Designing a minibinder against a bacterial IS200/IS605 family transposase

Target sequence: MENANKSSSNAVYNIKLHIVLVTKYRRETLTPELLDYLKEAFADCLAAWRCNLVEFGGEPDHVHLLVDIHPALDISVLINNLKTASARRARNRFTEHIAAFYKKPQFWHRAYFVGSVGGVTLETVRAYVDAQGTEEHARKTVAKANGSGSPITRPPA

Starting binder: MEKKPVRVEIRPVKNEDGKQLYLAFFENEDPGQFAASDDLEELIEALAEKFPGRKLEILLFENGKTVLFVGKSKDFFRFFRKFR

This is the structural model for those sequences.
Amino acid sequence: MENANKSSSNAVYNIKLHIVLVTKYRRETLTPELLDYLKEAFADCLAAWRCNLVEFGGEPDHVHLLVDIHPALDISVLINNLKTASARRARNRFTEHIAAFYKKPQFWHRAYFVGSVGGVTLETVRAYVDAQGTEEHARKTVAKANGSGSPITRPPA
Amino acid sequence: MEKKPVRVEIRPVKNEDGKQLYLAFFENEDPGQFAASDDLEELIEALAEKFPGRKLEILLFENGKTVLFVGKSKDFFRFFRKFR
Repeated sequence: MENANKSSSNAVYNIKLHIVLVTKYRRETLTPELLDYLKEAFADCLAAWRCNLVEFGGEPDHVHLLVDIHPALDISVLINNLKTASARRARNRFTEHIAAFYKKPQFWHRAYFVGSVGGVTLETVRAYVDAQGTEEHARKTVAKANGSGSPITRPPA
Repeated sequence: MEKKPVRVEIRPVKNEDGKQLYLAFFENEDPGQFAASDDLEELIEALAEKFPGRKLEILLFENGKTVLFVGKSKDFFRFFRKFR
């Protein structure tokens, strides 16, 4: 187990993420029993990645996770695993309930939302994207569709 | 006066598994957050649901090009289909 009191320049590193997962088509699939089970499934999956589920909450059509992760972890790979593992476990445990909502092996929306406490994660993600984009991110083609659909040219900011 | 559009920058990226995603960064609403999807249309749908009734100002980077769209999310789908 890592020693959480170590310091670099006497700073302790800790990254927390808010993750929001939405049910496919925003169907109100998530009963209290299913939410309790999903909490356990997420906690188990995160532990296998040496991460922690700090907080969990849910509504009938979405869940909020507060997770504690290592800084080097690829967030999208982690979240894809969380979605896949939880959906599979949920279908196995609540087969008939979920079949009433989805005929295909669907459960989570493809899109998800991520926030970080303090913003450090966002800056790292943006830097990674910029490195992949090299000079292309500075080029532009501008199209305006303010109800009219007419494009306009706009220089980069 | 209407509220200002929700300003969103959308960029393609490949993750460590080599899969392409679209990341949406928010400038004026929830600036410490991002959204992600492997499908651009589902990403825009999620943004529309997150900010109901709001216009979106979307700066999309794709294939060495930059596209600016301002409008409601339903108009983006019409615009995007025509643009492609």

All structures here are predictions, and every verdict on binding comes from scoring their interfaces, not from measurement.

1. What happens with R11I? Arg11, on the binder's first strand, lies against the target's Val129 and forms a salt bridge with its Asp130. The mutant is far inferior to the starting design by the score, and its complex cannot be modelled reliably. Isoleucine is greasy enough to suit a valine but cannot pair with an aspartate, so the lost charge and reach are probably to blame.

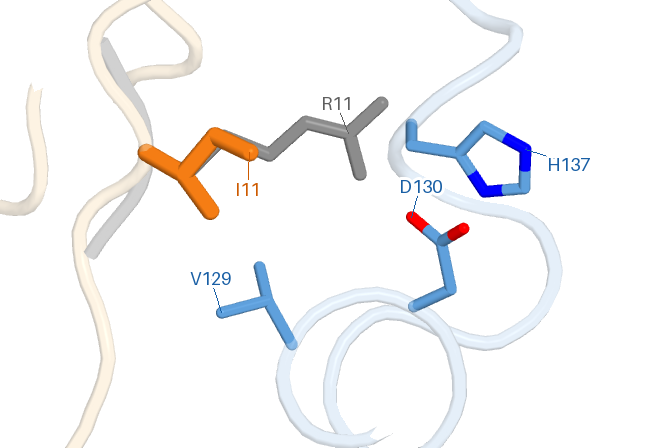
R11I laid onto the earlier pose near Val129, Asp130 and His137, with the old side chain gray, the new one orange and target residues blue. Here and below, any dashes link polar atoms that lie close in one sampled model; the text goes by what most predictions agree on, which may be fewer bonds.

2. How do K14M and A46N fare together? The binder's Lys14 hydrogen-bonds through its backbone to the target's Tyr128 and Gln132, while Ala46, in the first helix, rests against the target's Phe113. The pair is predicted to weaken binding greatly, and no dependable pose emerges. A polar asparagine may sit poorly beside the aromatic ring, but the two effects cannot be separated.

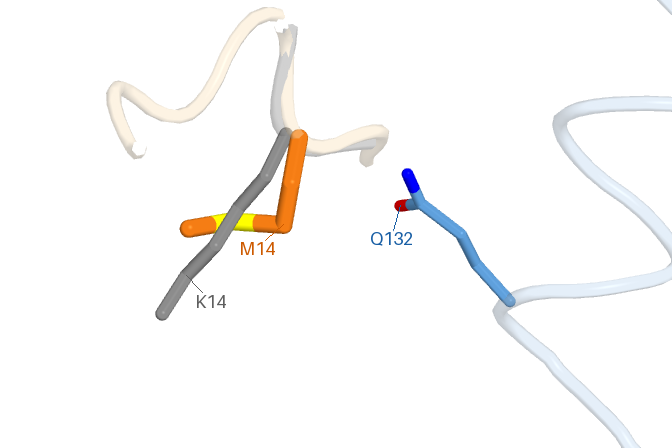
K14M laid onto the earlier pose, near the target's Gln132.

3. What about E9A with K55E? The binder's Glu9 makes a salt bridge with the target's Arg126, and its loop residue Lys55 has no stable partner. This mutant comes out behind in the prediction. The binder shifts: Ala9 meets the target's Glu135, and Glu55 and Arg7 pair with the target's Arg154 and Glu136. The new salt bridges apparently fail to repay the loss of those to Arg126 and, from Arg11, to Asp130.

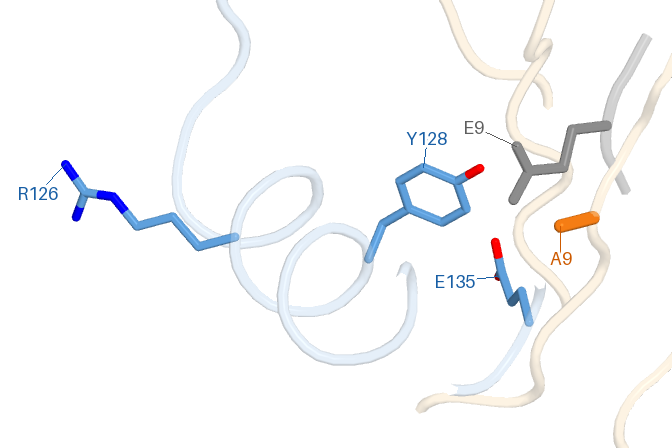
E9A with the target's Arg126, Tyr128 and Glu135.

4. Where do L23A and Q33E lead? Leu23, on the binder's second strand, grazes the target's Val125 and Val129, and Gln33, on the third, lies over its Phe113 and Gly115. The modelled interaction gets much weaker, leaving the binder's placement uncertain. Trimming the leucine could leave a gap, and glutamate brings charge to an uncharged surface. Either might be responsible.

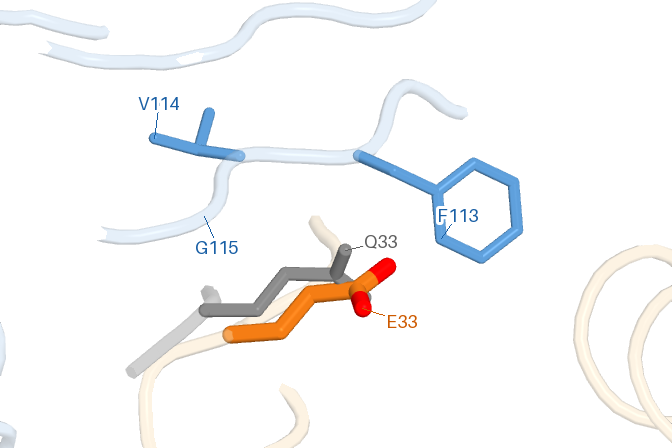
Q33E with the target's Phe113, Val114 and Gly115.

5. What does F25E do? The ring of the binder's Phe25 nestles against Leu122, Val125 and Arg126 in a target helix. In the prediction the mutant falls far behind, with no trustworthy complex. Although glutamate might pair with the arginine, it would replace a broad nonpolar face with a charge beside leucine and valine, which is probably costly.

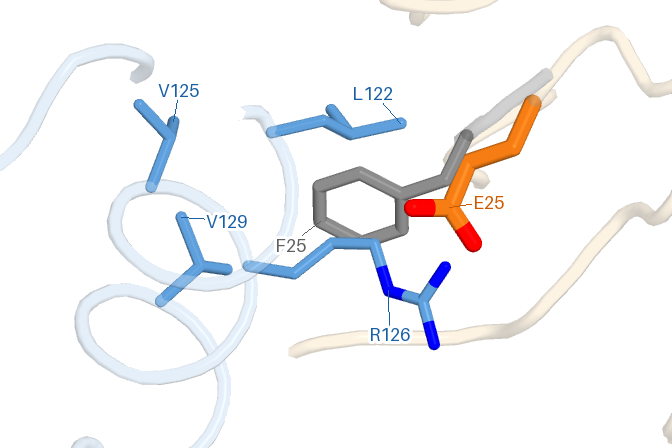
F25E with the target's Leu122, Val125, Arg126 and Val129.

6. And E49H? Glu49, in the binder's first helix, leans on the target's Arg26 and forms a salt bridge with it. The substitution is predicted to strengthen binding, and this mutant becomes the best design so far. His49 stays against Arg26 and now hydrogen-bonds to it. Perhaps the flat ring fits the arginine better, though the contacts alone do not explain why it beats a salt bridge.

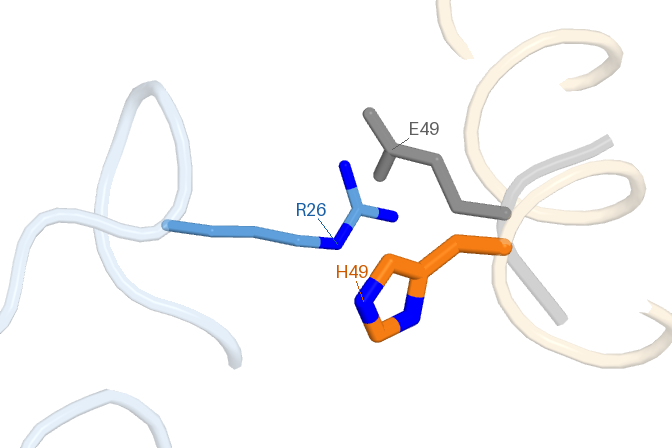
E49H beside the target's Arg26.

7. With His49 carried forward, what follows from K14E and K65E? The binder's Lys14 uses its backbone to bond with the target's Tyr128 and Gln132, whereas Lys65 makes no lasting contact. By the score, the mutant is inferior to the best design so far. Glu14 keeps the backbone bonds and Glu65 remains unengaged, but the binder's Val13 loses touch with Tyr128. That slip or the added negative charge may matter, and neither substitution can be singled out.

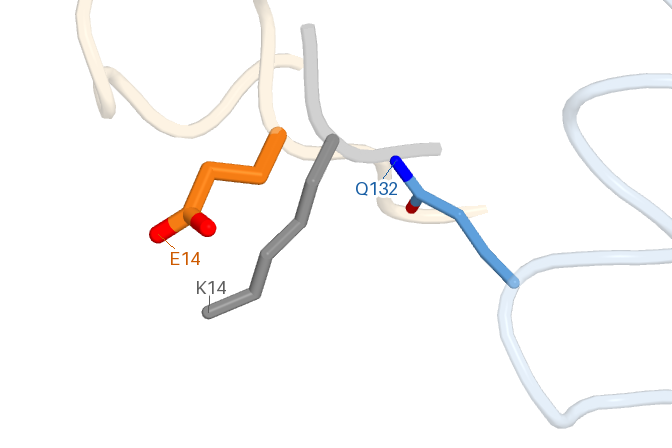
K14E near the target's Gln132.

8. How does G64Y turn out? Gly64, in a binder loop, only brushes the target's His137 and Lys140. Predicted binding is essentially unchanged, so the substitution is not kept. Tyr64 does settle against Lys140, which suggests that this spot has room for a ring but offers little reward for it.

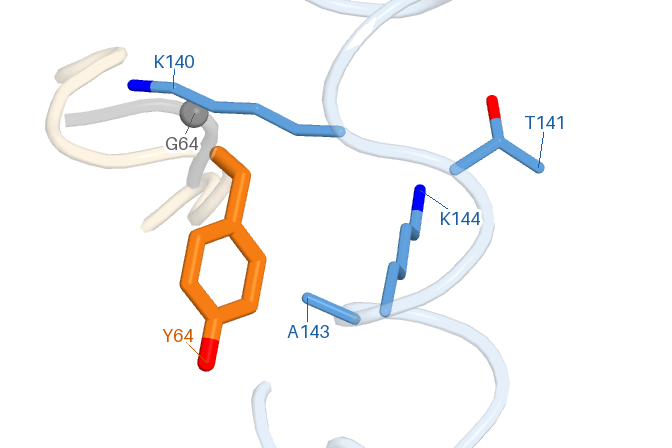
G64Y with the target's Lys140, Thr141, Ala143 and Lys144.

9. What is the effect of N15H? The binder's Asn15 hydrogen-bonds to the target's Ser76 and touches its Val77. The modelled interaction becomes far weaker. His15 still meets Ser76, but without the hydrogen bond, and the binder moves. Its Arg11 leaves the target's Val129, and backbone bonds from Lys14 to Tyr128 and from Glu16 to Asp74 disappear. The compact amide seems to hold this stretch in place as the bulkier ring cannot.

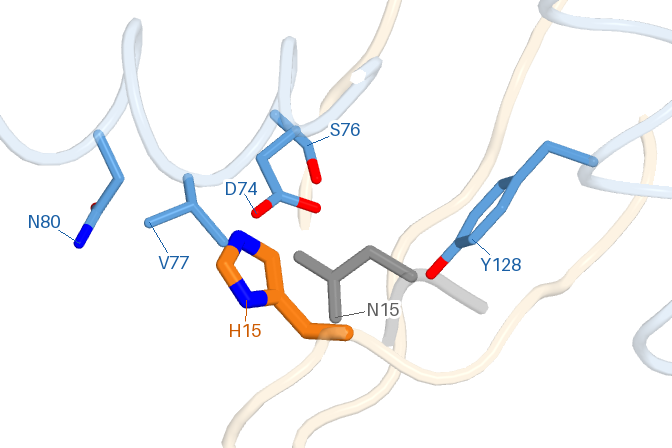
N15H among the target's Asp74, Ser76, Val77, Asn80 and Tyr128.

10. What comes of D38M? Asp38, in the loop after the binder's third strand, forms a salt bridge with the target's Arg110. The mutant is far inferior by the score. Met38 finds no regular partner, and the neighbouring Asp39 also loses contact with Arg110. The negative charge probably secures this loop to the arginine, a job that neutral methionine cannot do.

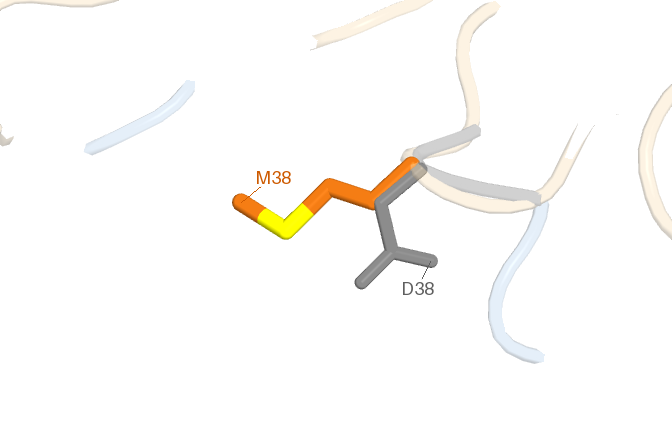
D38M, with the earlier binder laid onto the new pose.

11. How about A35D? The binder's Ala35 faces the target's Phe113, between residues whose backbones pair with the target's strand. This substitution is predicted to weaken binding sharply, and the model yields no convincing arrangement. Aspartate is a poor strand former, and its charge would likely be shielded from water against the phenyl ring.

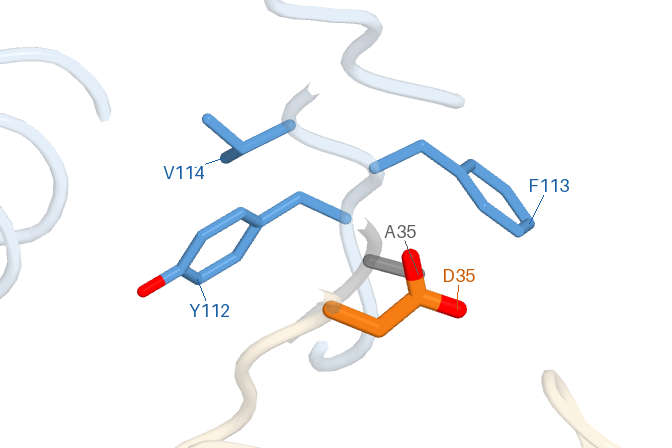
A35D with the target's Tyr112, Phe113 and Val114.

12. What happens with L21Y? In the best design so far, Leu21 on the second strand makes only glancing contact with the target's Ser76 and Tyr112. The mutant comes out ahead in the prediction, and Tyr21 is carried forward alongside His49. The tyrosine sits firmly against Ser76, so its larger ring plausibly fills space that leucine left open.

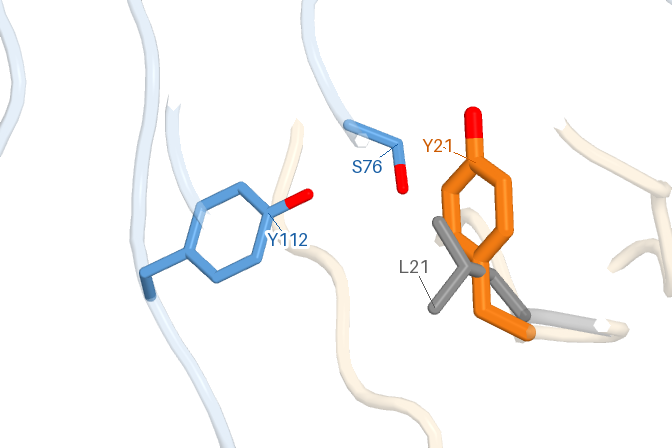
L21Y with the target's Ser76 and Tyr112.

13. Where do P12S and Y21Q take this design? The binder's Pro12 has no consistent target contact, and Tyr21 rests on the target's Ser76. The modelled interaction gets weaker. Ser12 stays free and Gln21 still reaches Ser76, but the pose changes: the binder's Asp39 gains a salt bridge with the target's Arg110, while its Glu42 stops leaning on His109. Losing the ring may hurt, as may losing proline's stiffness.

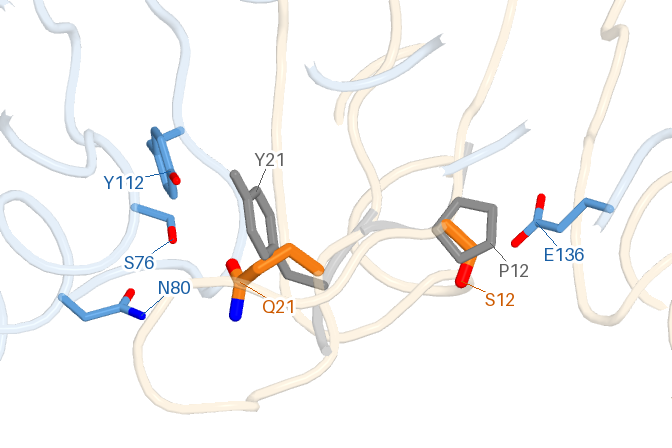
Y21Q and P12S near the target's Ser76, Asn80, Tyr112 and Glu136, with the earlier binder laid onto the new pose.

14. What about V13A with F34Y? The binder's Val13 touches the target's Val129. Its Phe34 contacts the target's Ile75, Val114, Leu122 and Val125, and pairs with Val114 backbone to backbone. This mutant is superior by the score, and both substitutions are kept. Ala13 only skims Val129, and Tyr34 retains the ring's contacts except with Ile75. Meanwhile the binder's Leu23 closes on Val129, Asn15 presses against Ser76, and Gly32 gains a backbone bond with the target's Ser116. A snugger seating and longer strand pairing may explain the gain, though neither substitution is tested alone.

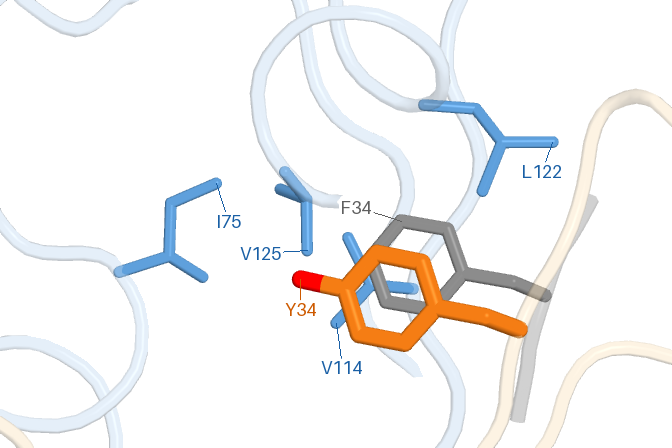
F34Y with the target's Ile75, Val114, Leu122 and Val125.

15. What does S37D do? Ser37, at the end of the binder's third strand, hydrogen-bonds to the backbone of the target's Arg110 and touches Ala111. The mutant comes out behind in the prediction. Asp37 contacts both residues but bonds to the backbone of Ala111 instead, and the binder shifts. Its Glu42 trades a bond to the Arg110 backbone for a salt bridge with that residue, Glu45 loses its bond to the target's His109, and Gln33 leaves Phe113. Serine's small hydroxyl appears to preserve the surrounding fit better.

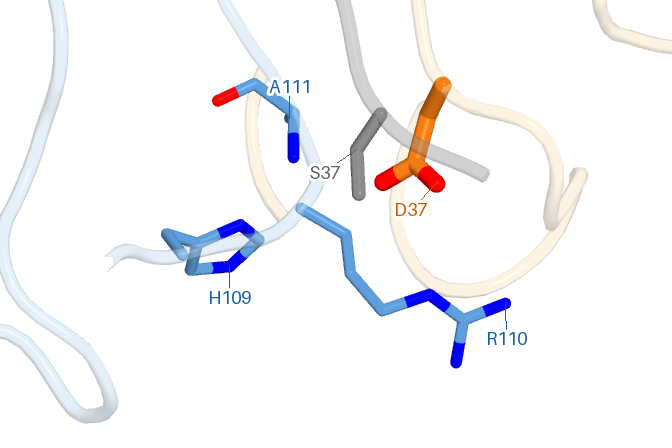
S37D with the target's His109, Arg110 and Ala111.

The best design overall is mutant 14, carrying V13A, L21Y, F34Y and E49H. Its interface is modelled with confidence, and it is far superior to the starting design by the score.

Final binder: MEKKPVRVEIRPAKNEDGKQYYLAFFENEDPGQYAASDDLEELIEALAHKFPGRKLEILLFENGKTVLFVGKSKDFFRFFRKFR

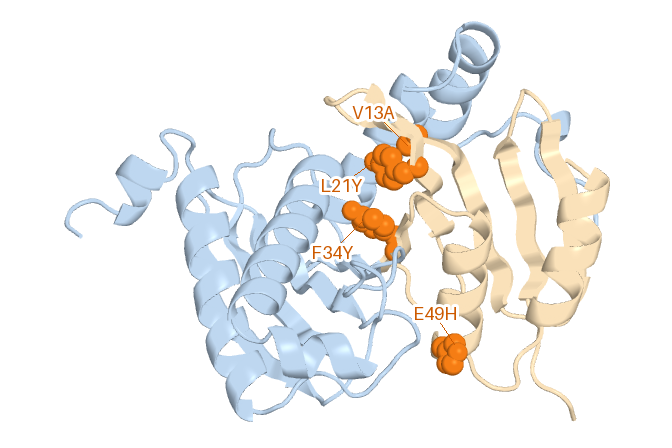
The final complex, with the target pale blue, the binder pale orange and the substituted side chains as orange spheres.

What does this target want from a binder? The predictions favor a strand that pairs with the target's Tyr112, Val114 and Ser116, with small, nonpolar Ala35 facing Phe113. They favor an aromatic Phe25 against the target's Leu122 and Val125, supported in the best design by Tyr34 and Leu23, the latter alongside a small Ala13. Near the target's Ser76, they prefer the binder's Asn15 for its hydrogen bond and Tyr21 for its bulk.

Around that core, the predictions favor the binder's Arg11 opposite Asp130, Asp38 opposite Arg110, Ser37 against the Arg110 backbone and His49 beside Arg26, with less certain support for Glu9 opposite Arg126. They argue against acidic side chains at binder positions 25, 35 and 37, a histidine at 15, and nonpolar replacements at 11 and 38. An added contact or salt bridge is no assurance of stronger predicted binding, particularly when the binder shifts and gives up contacts it already has.